# A nanobody against a single-stranded DNA-binding protein

The starting design was a nanobody that sat with all three of its CDR loops against the strands and an adjoining loop of a single-stranded DNA-binding protein from Actinomycetes.

The target sequence: MSAPTNEGTTPSSQETVEAVNDVRLVGRLAAPAESRELPSGDTLVAFRVVVDRPPGQQQRQRVDALECVVWSGRVKRSVRTWREGDVVEVSGSIRRRFFRTAVGTGSRVEVEVRSGRVLRRARSG

The starting nanobody: QLQLVESGGGLVQAGGSMRLSCAASRNIRNMITGWHRQAPGKQRELVAKIQDGVTDYADSVKGRFTISRDNTKNTVYLQMNSLKVEDTAVYYCAAASLINRKSYWGQGTQVTVSS

The two are predicted to dock like this:
């Protein structure tokens, strides 16, 4: 959300911060997506997108393997057709998901995917 | 399939310090890890936990105990300072997978605080 722009004096009232949480990744699918059943009985589809780091930014790591999850049925059906090595584009938001464990409440940061597509299929093996 | 092995326990006088270590048999980066303890006749209680550098402690140990983790060594530590007789317990290392929720426990190490 952008603030209104006016010529002259800006009002003193506080404005709400426009939240932005947009992620776009282009990379290779690390392995076929997996369905995971949660303790609640709900299912999600999970996968990792491997994104190369640019030359000169490969300090201790050459790539980032980024965890992605899908809750939407439409997107799940698409992602299940993706093969290892496909070059994919995903868009979504970074979310911190909380859950109970034997060690107490834990959390994990994941990309919650809203949309995705295959840009280039892996060569047939 | 993850094995956790505690070390560093033993006998210490009240007011003293002790450091516990928990060595994991494989990578723990995708895990929440921590320490529980069980005193004689009492229920096991969470003492401290750590995930991605974020720590949490039981009220009874805040300010005296510090949990830390070295992912390159697959090791979790508990530094215990200003020990009290009531800290006497078996201390268990625990881990839970952030991916599939499976939990793992060590066999425990005895900590005895004498007056």
């Amino acid at each position: 959300m952008s603030a209104p722009t006016n010529e002259g004096t800006t009002p003193s009232s506080q404005e709400t911060v426009e939240a932005v949480n947009d992620v776009r990744l282009v990379g290779r699918l690390a392995a076929p997506a997996e369905s995971r059943e949660l303790p609640s009985g709900d299912t999600l589809v999970a996968f990792r997108v491997v994104v190369d780091r640019p030359p000169g930014q490969q300090q201790r790591q050459r790539v980032d393997a980024l965890e992605c999850v899908v809750w939407s049925g439409r997107v799940k059906r698409s992602v299940r057709t993706w093969r290892e090595g496909d070059v994919v584009e995903v868009s979504g938001s970074i979310r911190r998901r909380f859950f109970r464990t034997a060690v107490g409440t834990g959390s994990r940061v994941e990309v919650e995917v809203r949309s995705g597509r295959v840009l280039r299929r892996a060569r047939s093996g | 399939q993850l094995q956790l092995v505690e070390s560093g326990g033993g006998l210490v006088q009240a007011g003293g310090s002790m450091r516990l270590s928990c060595a994991a048999s494989r990578n723990i980066r995708n895990m929440i890890t921590g320490w529980h303890r069980q005193a004689p006749g009492k229920q096991r209680e969470l003492v401290a936990k750590i995930q991605d550098g974020v720590t949490d402690y039981a009220d009874s140990v805040k300010g005296r105990f510090t949990i830390s983790r070295d992912n390159t060594k697959n090791t979790v530590y508990l530094q215990m300072n200003s020990l009290k007789v009531e800290d006497t317990a078996v201390y268990y290392c625990a881990a839970a997978s952030l991916i599939n929720r499976k939990s793992y426990w060590g066999q425990g190490t005895q900590v005895t605080v004498s007056s």

Numbering is sequential along each chain and follows no antibody scheme. In CDR1, Ile32 rested against target Thr101 and Val103. In CDR2, Lys49 and Gln51 hydrogen-bonded to the backbone of target Thr105 and Ser107, respectively. In CDR3, Ala96 met target Thr101, Leu98 met target Phe99, Ile99 met target Arg108, and Arg101 lay close to the like charge of target Arg97.

All structures and binding outcomes here were computed, and none was measured. Each step made substitutions in the working design, the best sequence up to that point, and was compared with it.

Step 1. Ile32Met with Arg101Trp was predicted to impair binding. The isoleucine had touched target Thr101 and Val103, and the arginine target Pro39 and Phe99. The variant could not be placed reliably, so the cause remained unclear.

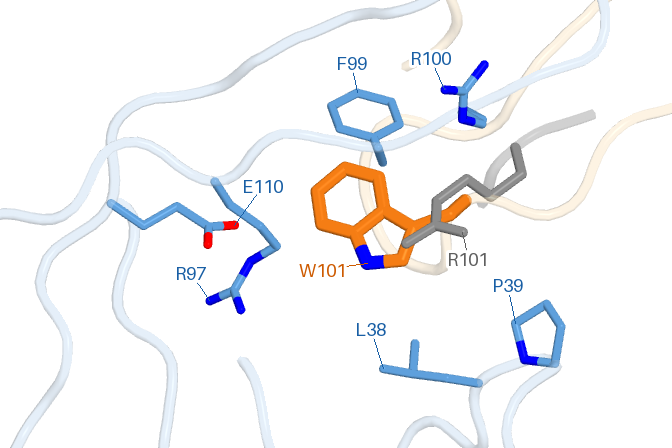
Arg101Trp near target Pro39, Arg97 and Phe99, with the old side chain gray, the new one orange and target residues blue. Each close-up shows one of several predicted models, with close polar atoms joined by dashes; the discussion ignores those that don't recur across predictions.

Step 2. Asn30Tyr and Ile32Tyr scored far below the working design. Asn30 had only grazed target Arg108, while Ile32 lay against target Thr101 and Val103. Two aromatic rings may have crowded CDR1, though no dependable pose emerged to show it.

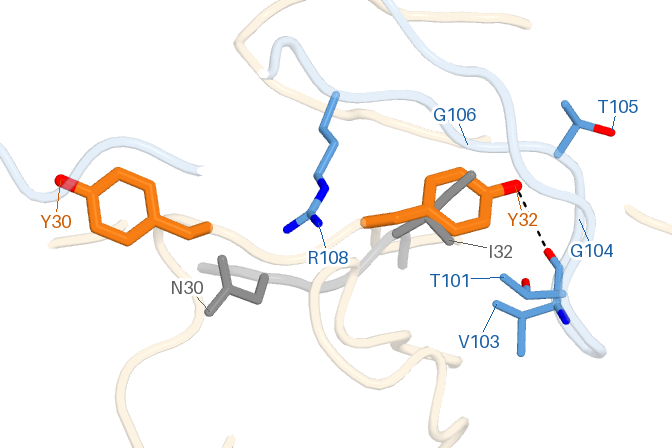
Asn30Tyr and Ile32Tyr beside target Thr101, Val103 and Arg108.

Step 3. With Leu98Ile and Ser103Met in CDR3, predicted affinity fell sharply. Leu98 had leaned on target Phe99, and Ser103 had scarcely reached target Ala102. The new complex was too uncertain to explain the loss, and the starting sequence stayed.

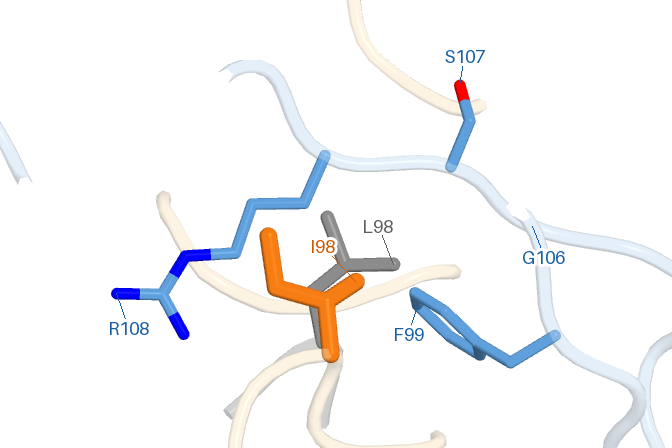
Leu98Ile with target Phe99 and Arg108.

Step 4. Met31Phe with Ile32Leu was expected to enhance affinity. Position 31 made no steady contact before or after. Leu32 kept target Val103 and exchanged Thr101 for Gly104. Binder His36, Ala94 and Ala96 now gathered around that valine as Lys49 left it, suggesting better burial of a hydrophobic side chain. Both substitutions were carried forward.

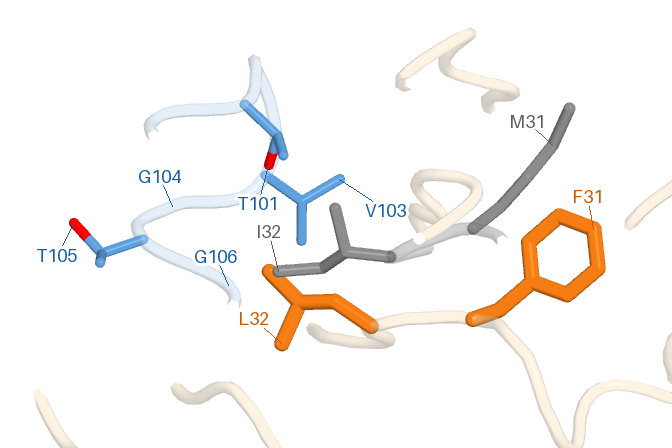
Met31Phe and Ile32Leu with target Thr101, Val103 and Gly104.

Step 5. Gln51Leu and Ile99Leu were predicted to improve binding greatly, and the pose shifted. Position 51 traded its hydrogen bond to the backbone of target Ser107 for packing against target Phe99 and Arg108. Position 99, by then only brushing Arg108, moved onto target Glu34, Arg36 and Ala46. Charged side chains have nonpolar stems, which probably suited the leucines. The gain came although Leu32 lost target Val103 and binder Arg26 and Arg29 approached target arginines. This became the working design.

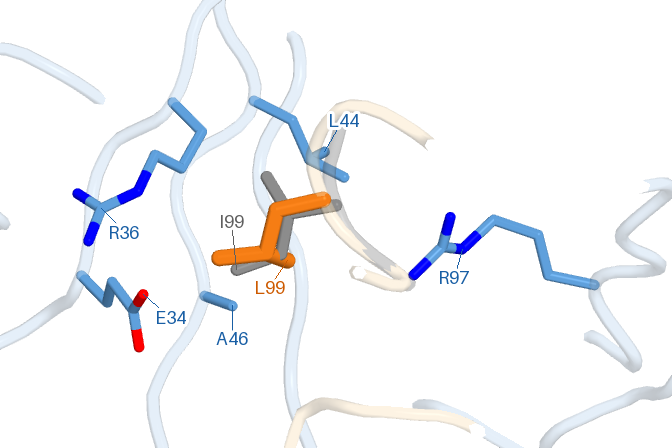
Ile99Leu by target Glu34, Arg36 and Ala46, with the old binder laid onto the new pose.

Step 6. The variant with Leu32Ser and Ala94Ile was far inferior by the score. Leu32 had touched target Gly104, and Ala94 target Val103. No reliable placement was found; serine may have offered too little surface, or isoleucine too much bulk.

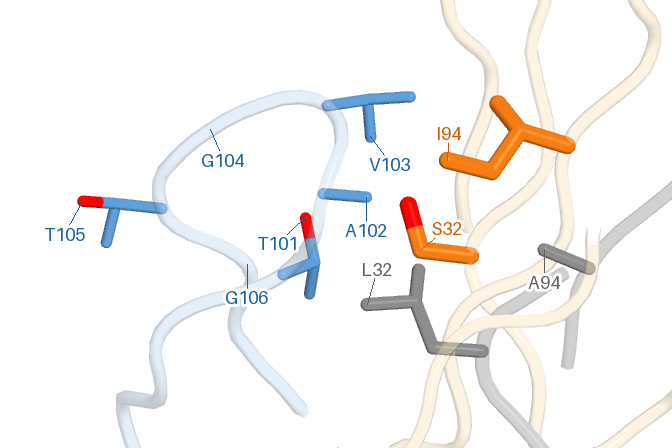
Leu32Ser and Ala94Ile around target Val103 and Gly104.

Step 7. Leu51Gln with Leu99Ser was expected to reduce affinity. Gln51 regained the bond to target Ser107 but gave up the leucine's packing, and Ser99 left target Glu34, Arg36 and Ala46 to skim Arg108. New contacts with target Ala102 and Val103 apparently could not compensate.

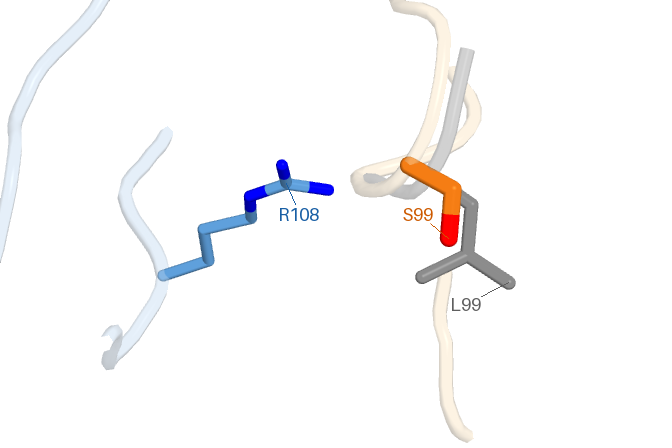
Leu99Ser near target Arg108, with the old binder laid onto the new pose.

Step 8. After Leu32Asn and Leu51Asp, predicted affinity fell steeply. In a shifted pose, Asn32 hydrogen-bonded to target Thr101 and the backbone of Val103 and Gly104, and Asp51 to the backbone of target Ser107. Polar groups must shed water to form such bonds, which may have made them a poor exchange for the leucines' packing.

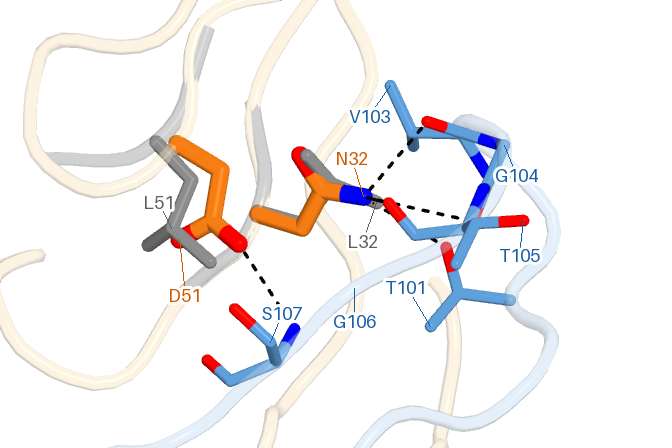
Leu32Asn and Leu51Asp with target Thr101, Val103, Gly104 and Ser107, the old binder overlaid on the new pose.

Step 9. Arg101Ser and Lys102Glu scored above the working design. Arg101 had touched target Phe99 but sat near the positive Arg97. Neither new residue made steady contact, while Leu32 recovered target Val103. Reduced repulsion from an arginine-rich surface was a plausible reason, and either substitution could have contributed. Both were kept.

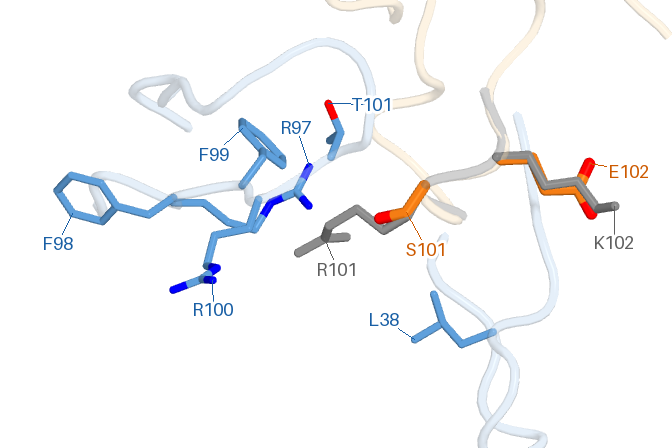
Arg101Ser and Lys102Glu near target Arg97 and Phe99.

Step 10. Asn30Asp with Leu51Gln was predicted to impair binding severely. Asn30 had by now been hydrogen-bonding to target Glu34 and Arg108. Aspartate formed a salt bridge with Arg108 but came near the negative target Glu67, and Gln51 again traded packing for a backbone bond. Either trade could have been costly.

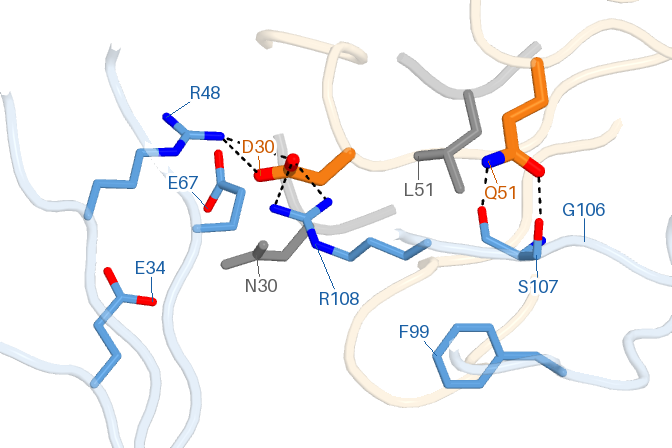
Asn30Asp and Leu51Gln among target Glu34, Glu67, Ser107 and Arg108.

Step 11. Asn30Leu and Thr33Met scored below the working design. Leu30 lay against target Glu34 and Ala46, but its side chain could not replace the asparagine's hydrogen bonds, a likely cost. Position 33 hardly met target Val103 in either form.

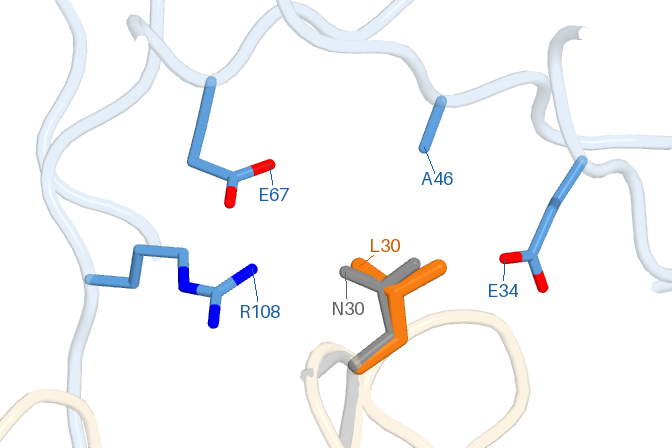
Asn30Leu with target Glu34, Ala46 and Arg108.

Step 12. Leu32Ser with Leu99Phe was expected to reduce affinity greatly. Leu32 had covered target Val103 and Gly104, and Leu99 had nestled among target Glu34, Arg36, Leu44 and Ala46. The pose became uncertain, and since Ser32 had already accompanied a large loss, the phenylalanine could not be judged separately.

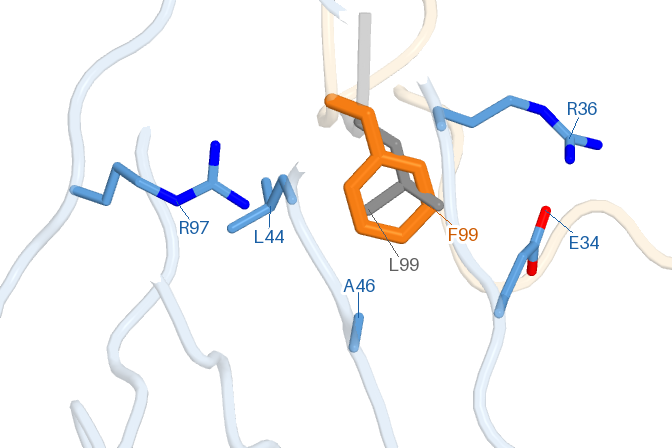
Leu99Phe by target Glu34, Arg36, Leu44 and Ala46, with the variant laid onto the earlier pose.

Step 13. Leu32Gln and Lys49Glu scored far below the working design, with no trustworthy pose. Both original residues had touched target Gly104, and Lys49 had bonded to the backbone of target Thr105. Glutamate cannot donate a hydrogen bond as lysine does, which may have compounded the loss of the leucine.

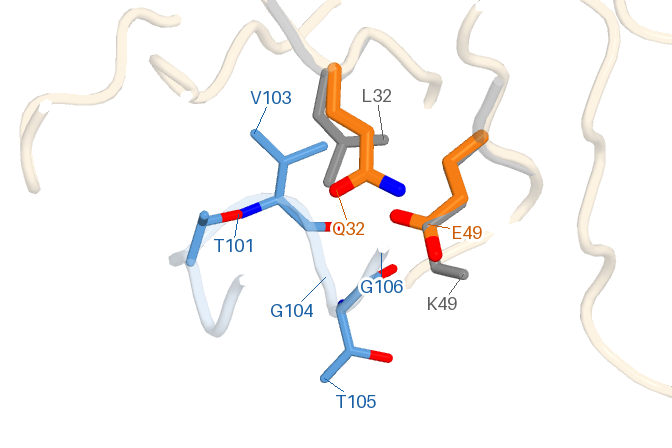
Leu32Gln and Lys49Glu by target Val103, Gly104 and Thr105, overlaid on the earlier pose.

Step 14. Predicted affinity fell with Asn30Gly and Leu98Ile. Ile98 preserved the leucine's backbone bond to target Arg97 and its contacts with target Phe99 and Arg108. Gly30 lost the hydrogen bonds to target Glu34 and Arg108, a possible cause that this pairing could not isolate.

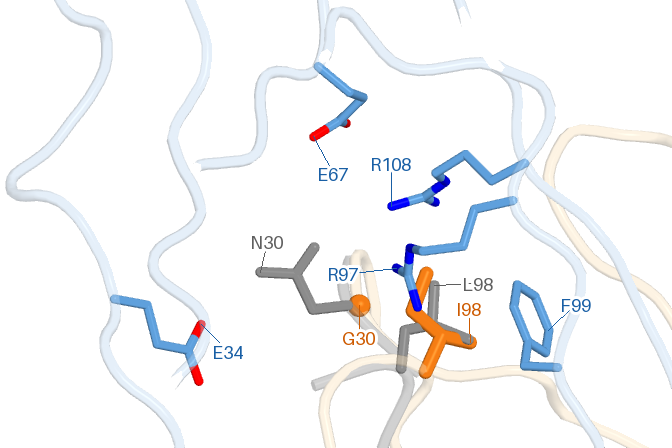
Asn30Gly and Leu98Ile with target Glu34, Arg97, Phe99 and Arg108.

Step 15. Gly34Gln with Ala96Thr proved far inferior by the score. Position 34 stayed at the fringe of target Val103. Thr96 kept target Thr101 but lost Val103, as did binder Leu32 and His36, although binder Leu46 reached it. The added bulk seemed to disturb the fit around the valine.

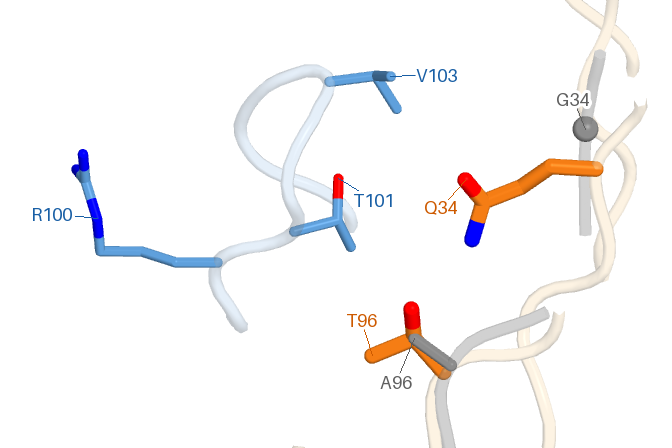
Gly34Gln and Ala96Thr near target Thr101 and Val103.

Step 16. Leu32Tyr and Ala94Gln were predicted to impair binding greatly. Leucine and alanine had both bordered target Val103. Larger, more polar replacements may not have fitted there, but the variant's position was too uncertain to tell.

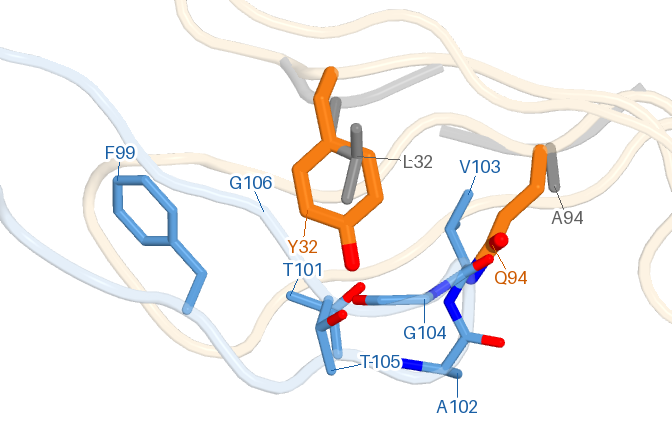
Leu32Tyr and Ala94Gln around target Val103 and Gly104, overlaid on the earlier pose.

Step 17. With Asn30Thr and Leu98Phe, predicted affinity fell a long way. Phe98 retained the leucine's partners, whereas Thr30 lost the asparagine's hydrogen bonds and only skimmed target Arg36 and Arg108. Binder Leu51, Ala94 and Leu99 also lost contacts, suggesting a wider loosening.

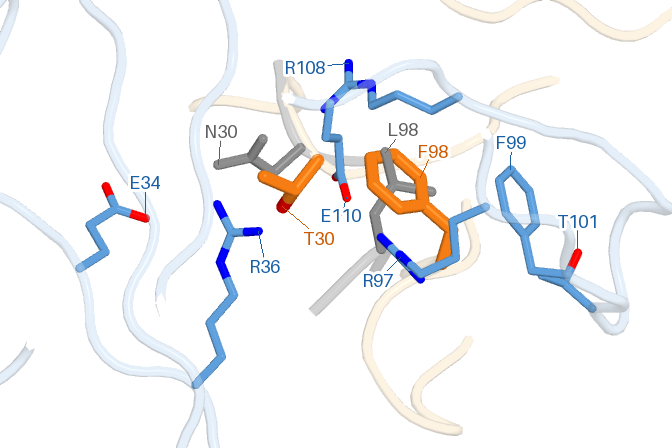
Asn30Thr and Leu98Phe among target Glu34, Arg36, Phe99 and Arg108.

Step 18. Leu32Trp with Leu98Gln was expected to reduce affinity sharply, and no pose could be trusted. Tryptophan may have been too large beside target Val103 and Gly104, or glutamine too polar to replace leucine against target Phe99 and Arg108.

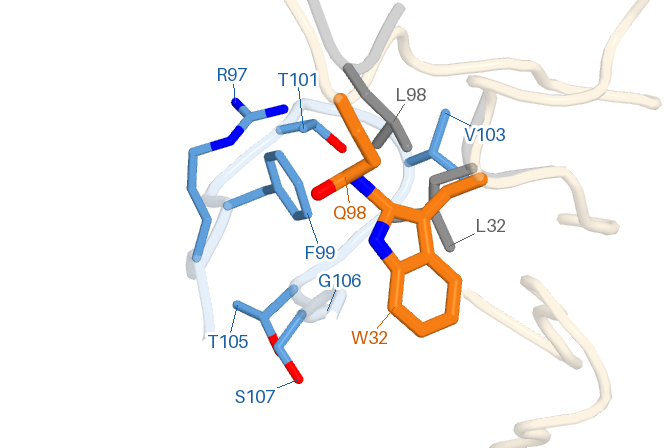
Leu32Trp and Leu98Gln by target Phe99 and Val103, overlaid on the earlier pose.

Step 19. Arg29Gln and Ala95Thr scored below the working design. Gln29 kept the contact with target Arg48 and the backbone bond to target Arg108, but the salt bridge to target Glu67 became a hydrogen bond. That may have outweighed relief from repulsion by Arg48. Position 95 stayed marginal, and Leu51 lost target Arg108.

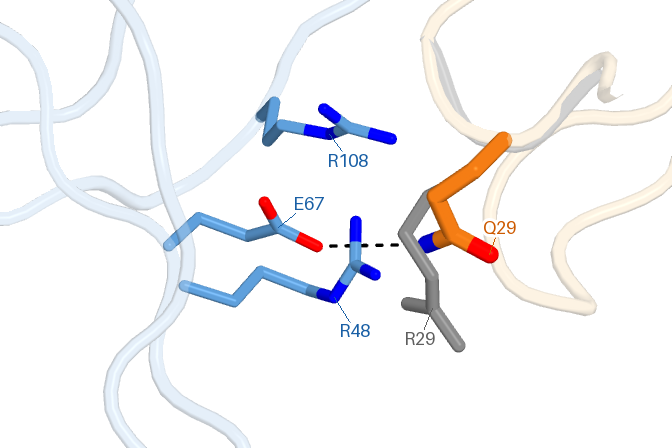
Arg29Gln with target Arg48, Glu67 and Arg108.

The best design overall came from step 9 and scored far above the start, with a confidently predicted interface. It carried Met31Phe, Ile32Leu, Gln51Leu, Ile99Leu, Arg101Ser and Lys102Glu.

Its sequence: QLQLVESGGGLVQAGGSMRLSCAASRNIRNFLTGWHRQAPGKQRELVAKILDGVTDYADSVKGRFTISRDNTKNTVYLQMNSLKVEDTAVYYCAAASLLNSESYWGQGTQVTVSS

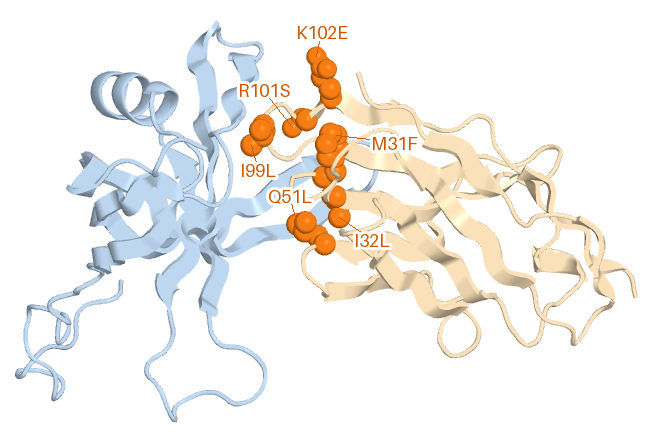
The final complex, with the target pale blue, the binder pale orange and side chains that differ from the start as orange spheres.

Because substitutions came in pairs, what this target wants at any single position remains an inference. The predictions favored a snug enclosure for target Val103, built from binder Leu32, His36 and small alanines at 94 and 96, with Lys49 bonding to the target backbone nearby. Along the strands they favored leucines: at 51 against target Arg108, at 98 against target Phe99 and Arg108, and at 99 among target Glu34, Arg36, Leu44 and Ala46.

Polar side chains were favored where they had matching partners, with Asn30 linking target Glu34 and Arg108 and Arg29 pairing with target Glu67. Less positive charge was preferred at binder 101 and 102, near target Arg97. The predictions argued against aromatic or polar residues at 32, extra bulk around target Val103, replacing Asn30, and exchanging the interface leucines for polar side chains, even when new hydrogen bonds formed.